# Tuning a minibinder against a Coa1 family protein

The target is a cytochrome c oxidase assembly factor Coa1 family protein from Empedobacter stercoris, possibly just one domain of it. The site takes in an exposed strand edge, neighboring loops and part of a helix.

Target sequence: MNRLTSNSDVMKHAMNIINHNPEIRQKLGTDIETDGMYIGNISISNNKGEANITVPIKGTKGTGSAIIVGKKEFDKWIYEKIAVQIDETGEVIQIEKVKE

Starting binder: SAFRRALRELRDFAAQNRSLFRGVSRFTIEIQSGGKKQTSEVTSKASEEFRAALRAFRDSKDEVTITLRFAAGPDPSDIESFYRLLDEI

In silico complex, binder last:
């Protein structure tokens, strides 16, 4: 089954770093999972691309949203922003930013 | 063609990130080139109007932008309708 290799590359990566981030765990708890409906927007032009994905997430202490922003450079997708917004406070916690 | 390259890239992205699309209940495809834009919601059938627009974009020498918008819901989606639409071009 290729679920572990291809089906969740960006989603698998994002959830892994979220679940290992101490600040996120303090706010949302453990066992953080996607929670219901999410939306995405993918645009492709001249071998360039942009991706904007917002995913509701839930842990043992609270809920929030994972915010994933990526772009395609050369022949690879680079996810330049992965952040979490905490529902209770509106706080945005940056958990990954790729330097250009 | 720029159009076919963009479609192929979009299909490759979807195949690489299938878990992202597992719960998707709705796709919208927007194609823009040379100031012209055509939008279609993806179903098991593409309208003849949309197919005619796709043929026009295939012949364009202008830069082509394809935007996929999706919403995931509680119902399972059938990503195959999305791939079939892309293959009909």
């Amino acid at each position: 089954m290729n679920r572990l290799t291809s089906n969740s590359d960006v989603m698998k990566h994002a959830m892994n770093i979220i679940n290992h981030n101490p600040e996120i765990r303090q706010k949302l708890g453990t066992d953080i999972e996607t929670d219901g409906m999410y939306i995405g927007n993918i645009s492709i032009s001249n071998n360039k691309g942009e991706a904007n994905i917002t995913v509701p997430i839930k842990g043992t202490k609270g809920t929030g949203s994972a915010i994933i922003v990526g772009k395609k450079e050369f022949d690879k997708w680079i996810y330049e922003k992965i952040a979490v917004q905490i529902d209770e406070t509106g706080e945005v916690i940056q958990i990954e930013k790729v330097k250009e | 063609s720029a159009f076919r390259r963009a479609l192929r890239e979009l299909r490759d992205f979807a195949a690489q990130n299938r878990s992202l699309f597992r719960g998707v209940s709705r796709f919208t495809i927007e194609i823009q080139s040379g100031g012209k834009k055509q939008t279609s919601e993806v179903t098991s059938k593409a309208s003849e109007e949309f197919r005619a627009a796709l043929r026009a974009f295939r012949d364009s020498k202008d830069e082509v932008t394809i935007t996929l918008r999706f919403a995931a819901g509680p119902d399972p989606s059938d990503i195959e309708s999305f791939y079939r639409l892309l293959d009909e071009i």

The binder's third strand pairs with target G40 to I44, while its first two helices lie alongside. All structures and binding outcomes here are computed, not measured. Each mutant is made from the running best and compared with it, and swaps always name binder residues.

## 1. L10M + A72L

Binder L10, in helix 1, rests on target I44; loop residue A72 contacts target Y38 and pairs with its backbone. The mutant ranks worse. M10 also reaches target I42, but L72 only grazes the target, and losing the backbone pairing may outweigh that extra reach.

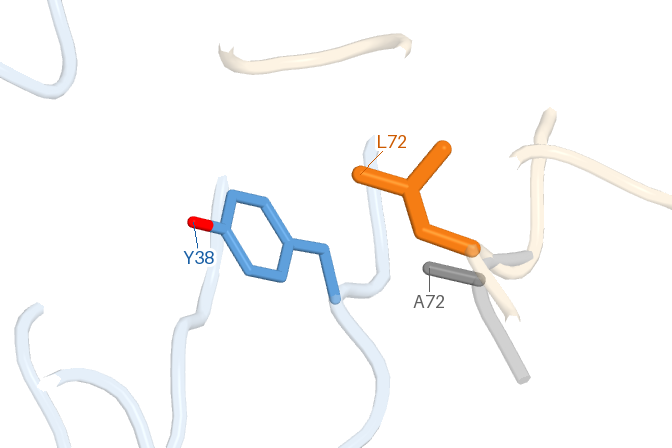
A72L near target Y38, with the old side chain gray, the new one orange and target residues blue. In every panel, a dashed line is a polar contact in that particular model; the description keeps to bonds found in a majority of the models.

## 2. I66S + T67N

In strand 3, binder I66 pairs with the backbone of target I44, and T67 hydrogen-bonds to target S43. Predicted affinity falls sharply, and no reliable bound arrangement emerges. Both original residues are β-branched and suit strands, so replacing them plausibly destabilizes the pairing edge.

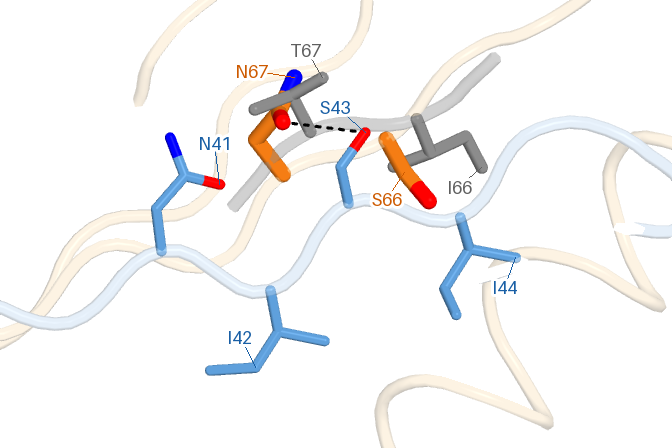
I66S + T67N opposite target N41, I42, S43 and I44.

## 3. L20Y + E63D

Binder L20, in helix 2, contacts target M11 and I53 and bonds to target Y38 through its backbone. Loop residue E63 hydrogen-bonds to target S45 and N46. The calculation disfavors this pair. Y20 sits against target M11 and Y38 but leaves I53, and D63 loses its hydrogen bonds. The ring may fit poorly, or the aspartate may be too short.

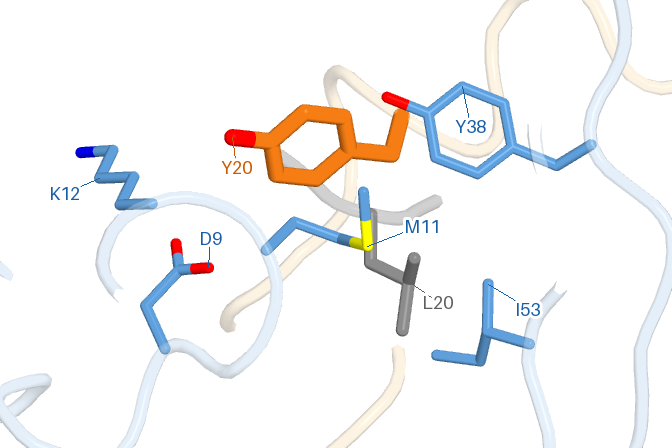
L20Y among target M11, Y38 and I53.

## 4. A6V + Q16N

In helix 1, binder A6 just brushes target I44, and Q16 skims target S6, N7 and D9. The mutant ranks better and becomes the running best. V6 nestles against target I44, S45 and N46, while N16 stays peripheral. Valine filling a small gap is the likelier explanation, though neither swap is tested alone.

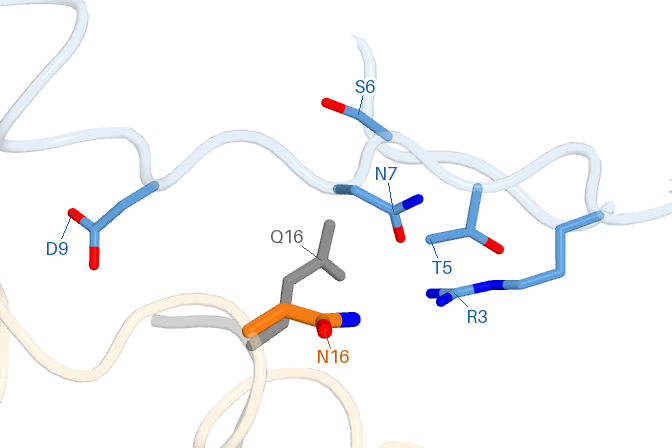
Q16N near target S6, N7 and D9.

## 5. S19E + L20I

In helix 2, binder S19 contacts target M11 and K12, and L20 contacts target Y38 and I53; their backbones bond to target D9 and Y38, respectively. The result is a predicted loss. Both new residues turn to target Y38, with E19 hydrogen-bonding to it, and the old backbone bonds disappear. Helix 2 seems to slip from its seat.

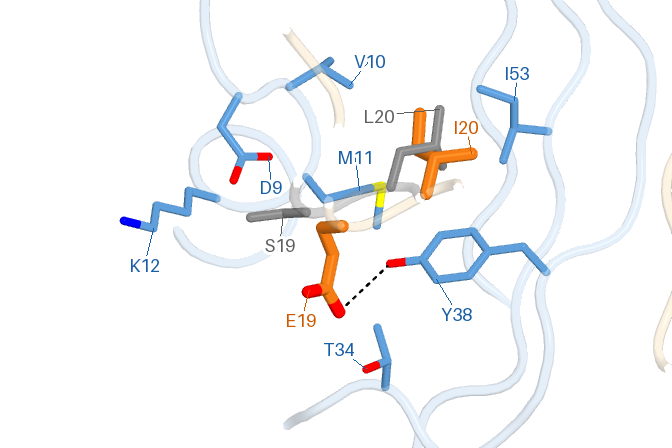
S19E + L20I near target D9, M11, K12, Y38 and I53.

## 6. R5Q + L10A

Binder R5, in helix 1, has only glancing contact with target N46, whereas L10 leans on target I44. This mutant ranks far worse. Q5 makes no lasting contact and A10 hardly reaches target I44. Shrinking the leucine probably leaves a hollow in the hydrophobic interface.

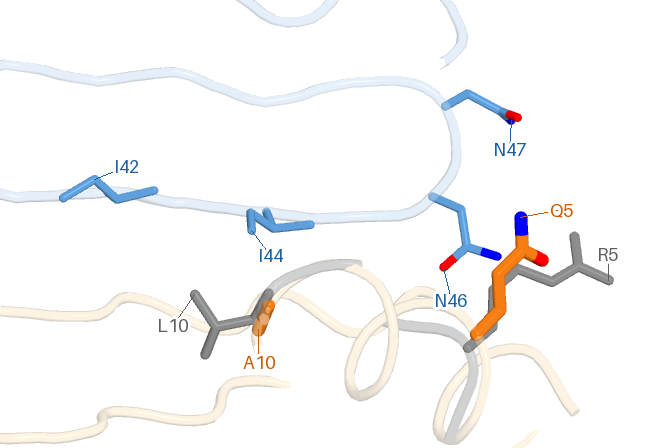
R5Q + L10A near target I42, I44, N46 and N47.

## 7. L20I + D87E

Binder L20 lies against target Y38 and I53; D87, in helix 4, has no persistent target contact. Predicted affinity falls. I20 touches target V10 and I53 but gives up Y38 and the backbone bond, while E87 remains uninvolved. Both L20I mutants lose ground, suggesting that side-chain shape matters here as well as hydrophobicity.

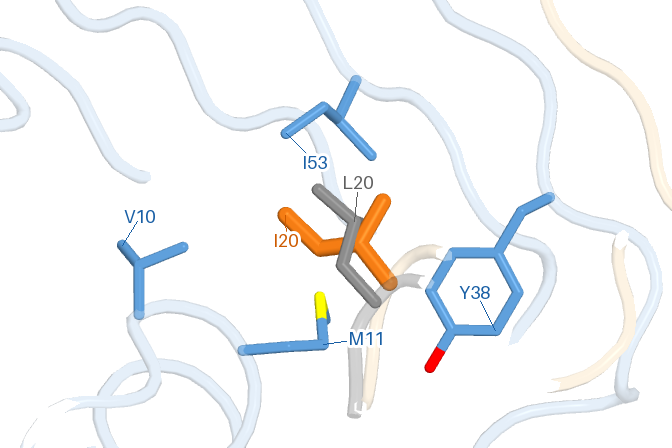
L20I among target V10, M11, Y38 and I53.

## 8. N17Q + E63K

Binder N17, in the loop after helix 1, hydrogen-bonds to the backbone of target V10. E63 bonds to target S45 and touches N46. The pair is disfavored by the calculation. Q17 keeps its bond and adds others to target S8 and Y79, but K63 largely disengages. Losing the glutamate's contacts may cost more than the glutamine brings.

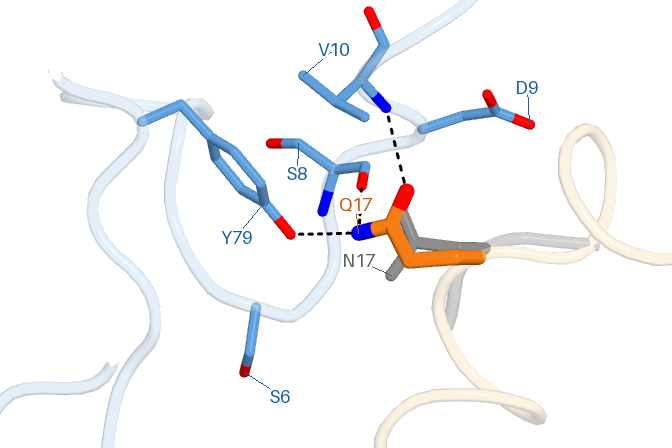
N17Q near target S8, V10 and Y79.

## 9. E63W + F70R

Binder E63 engages target S45 and N46, while F70, in strand 3, covers target G40 and I42 and pairs with the G40 backbone. A large predicted loss follows. W63 touches only target N46. R70 keeps the pairing but swings toward target M37 and Y38, probably leaving the nonpolar surface around I42 poorly covered.

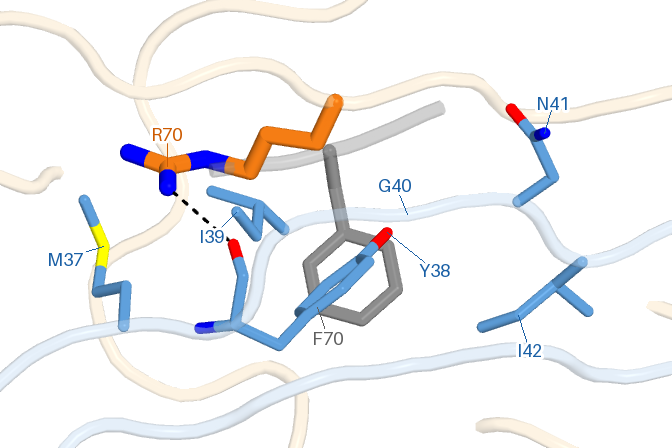
F70R beside target M37, Y38, G40 and I42.

## 10. V6Y + P74N

Binder V6 fits against target I44, S45 and N46, and loop residue P74 touches target G36. The calculation strongly disfavors the mutant. Y6 keeps those neighbors and adds a bond to the target N46 backbone, while N74 lets go. The contacts scarcely explain so large a drop; crowding by tyrosine or a loosened loop could contribute.

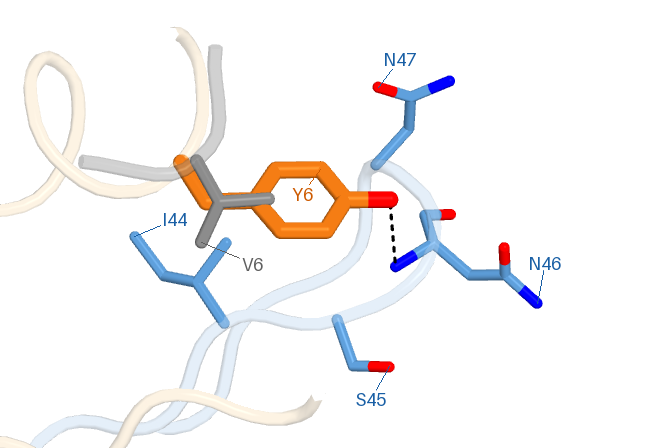
V6Y beside target I44, S45 and N46.

## 11. V6K + E9R

Binder V6 and E9 both meet target I44 from helix 1, and E9 forms a salt bridge with target K72. The mutant ranks much worse, and its placement on the target becomes uncertain. Introducing positive charges near that lysine likely trades attraction for repulsion.

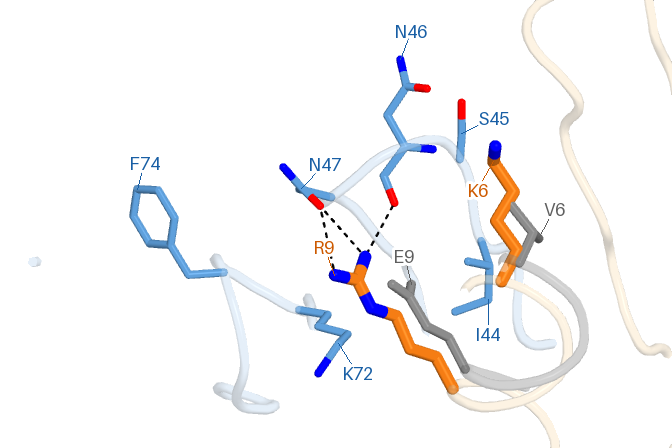
V6K + E9R near target I44, N46 and K72.

## 12. N17A + I66M

Binder N17 bonds to the target V10 backbone, and I66 pairs with target I44. Predicted affinity drops steeply. M66 preserves the pairing, but A17 loses contact, and the backbone bonds from binder R18 and S19 to target D9 vanish. The asparagine may position this whole segment, although methionine could also disturb the binder's core.

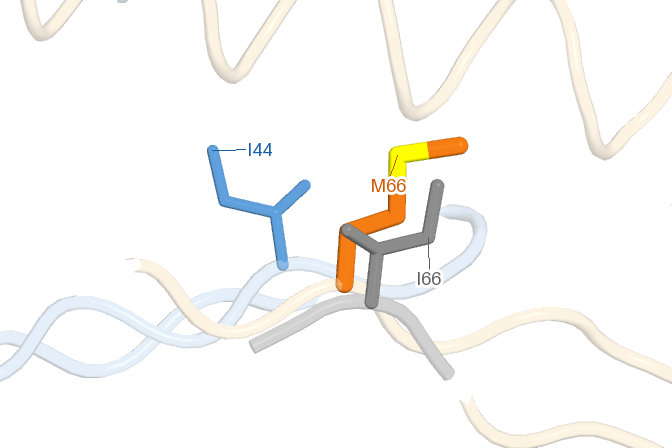
I66M opposite target I44.

## 13. F13Q + A72V

Binder F13, in helix 1, spans target I42 and W77, while A72 touches and pairs with target Y38. This is a large predicted loss. V72 retains alanine's contacts, but Q13 keeps only target W77. Suspicion falls on replacing an aromatic ring with a polar amide over a hydrophobic patch.

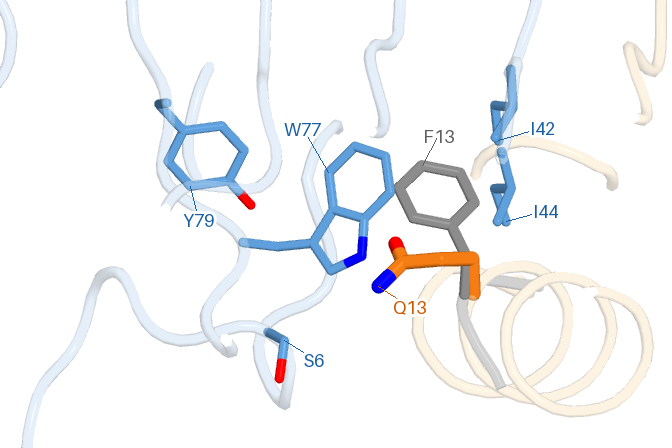
F13Q near target I42, I44 and W77.

## 14. G23N + A72P

Binder G23 is a loop residue with no sustained target contact; A72 is backbone-paired with target Y38. The calculation favors this mutant, which becomes the running best. N23 stays clear of the target. P72, lacking an amide hydrogen, gives up the pairing and settles on target I39, while binder F70 gains target I39 and I53. Better packing or a stiffer loop may compensate, but the swaps cannot be separated.

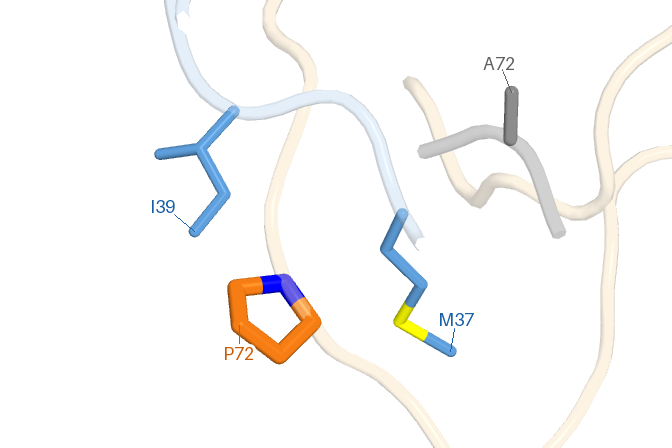
A72P near target M37 and I39, with the old binder laid onto the new pose.

## 15. R5Q + S19E

Binder R5 now has no lasting contact. S19 bonds through its backbone to target D9 and Y38, and through its hydroxyl to D9. The mutant ranks worse. Q5 gains a bond to target N47, but E19, now against target M11 and K12, keeps only the backbone bond to D9. Glutamate is presumably a poor neighbor for that aspartate.

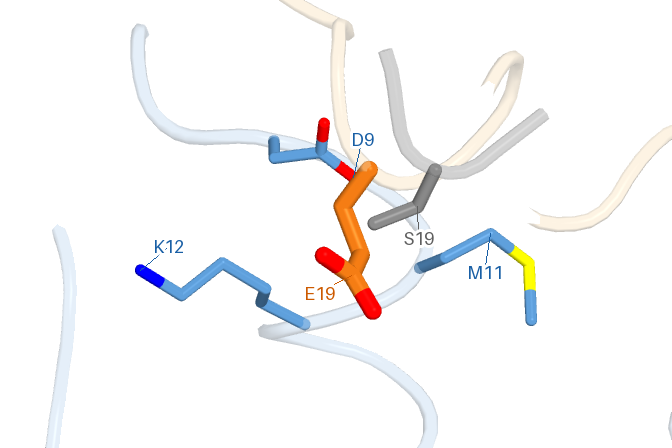
S19E near target D9, M11 and K12.

## 16. R18H + T65I

Binder R18, in helix 2, makes a backbone bond to target D9; T65, in strand 3, lightly touches target S43 to S45. Predicted affinity falls a long way. H18 keeps the bond and I65 rests on target S45, so the local contacts offer little explanation. Elsewhere, binder E9 leaves target I44 and F70 leaves target I53, hinting at a shifted fit.

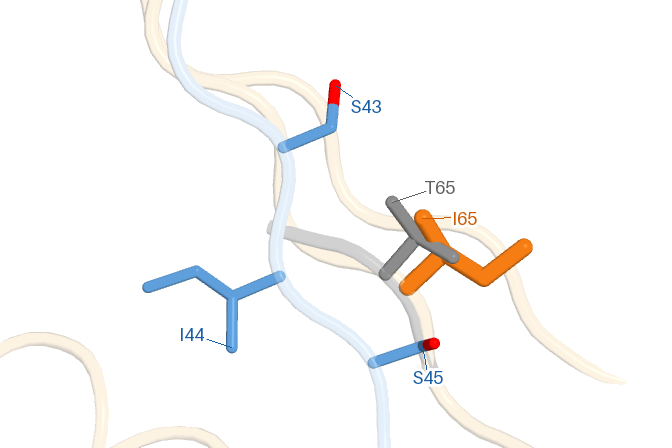
T65I opposite target S43, I44 and S45.

## 17. S19E + R69S

Binder S19 bonds to target D9 and Y38, and R69, in strand 3, hydrogen-bonds to target N41. The pair is heavily disfavored by the calculation. Both new residues make only marginal contact, and binder R18 loses its bond to target D9. Serine is probably too short to replace arginine, compounding the disruption at helix 2.

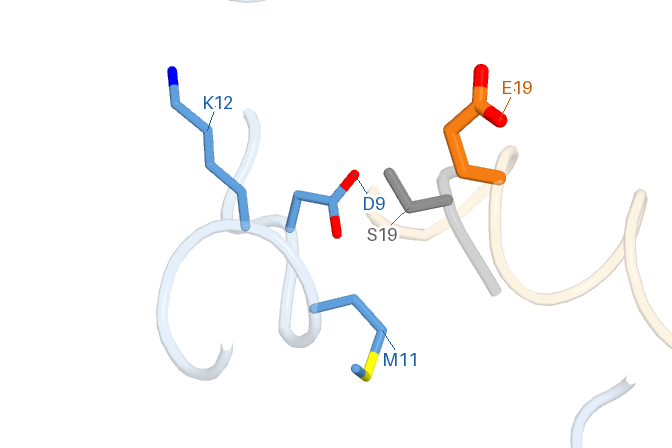
S19E beside target D9, M11 and K12.

## 18. R5Q + R69S

Binder R5 holds no persistent contact, while R69 reaches target N41. The mutant ranks far worse. Q5 bonds to target N46 and N47, but S69 loses the N41 bond. Both R69S combinations suffer more than R5Q + S19E, which points to R69S as the costliest of these swaps.

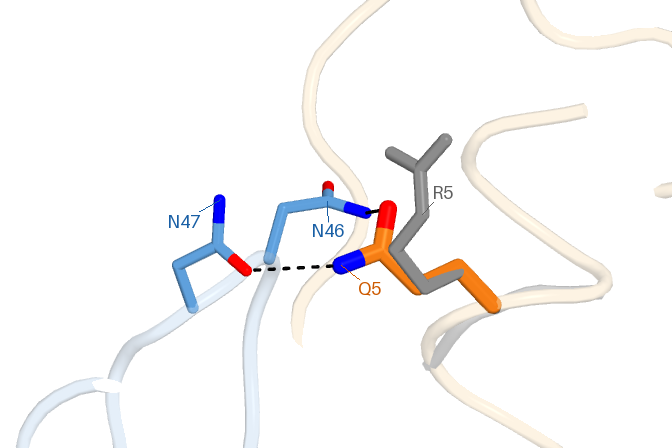
R5Q near target N46 and N47.

## What this target wants

The overall best is mutant 14, carrying A6V + Q16N + G23N + A72P. It ranks far better than the start, with a confidently predicted interface.

Final binder: SAFRRVLRELRDFAANNRSLFRNVSRFTIEIQSGGKKQTSEVTSKASEEFRAALRAFRDSKDEVTITLRFAPGPDPSDIESFYRLLDEI

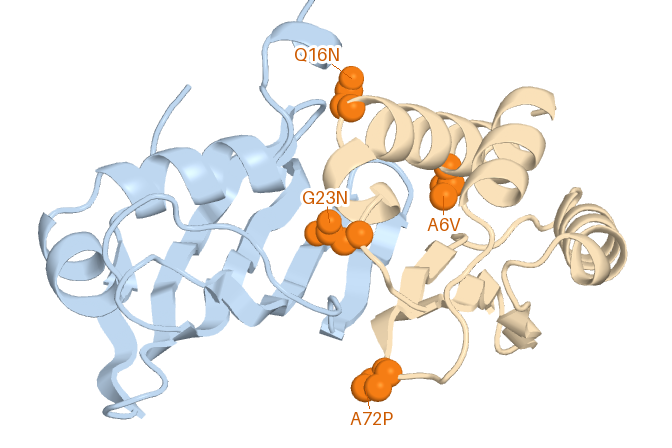
The final complex, with the target pale blue, the binder pale orange and side chains that differ from the start as orange spheres.

Because swaps come in pairs, preferences at single positions are inferences. The predictions favor an intact strand edge, with binder I66, L68 and F70 pairing with target I44, I42 and G40. They also favor hydrophobic cover: a compact valine at binder position 6, leucines at 10 and 20, and aromatic rings at 13 and 70. Proline is accommodated at binder position 72, against target I39.

Around that core, the calculation prefers acidic binder E9 facing target K72, N17 at the target V10 backbone, small polar S19 beside target D9, E63 at target S45 and long R69 reaching target N41. It disfavors designs that shrink the hydrophobic anchors or make them polar, put positive charge near target K72 or negative charge near target D9, or weaken the pairing strand. Extra hydrogen bonds at the rim do not offset those predicted losses.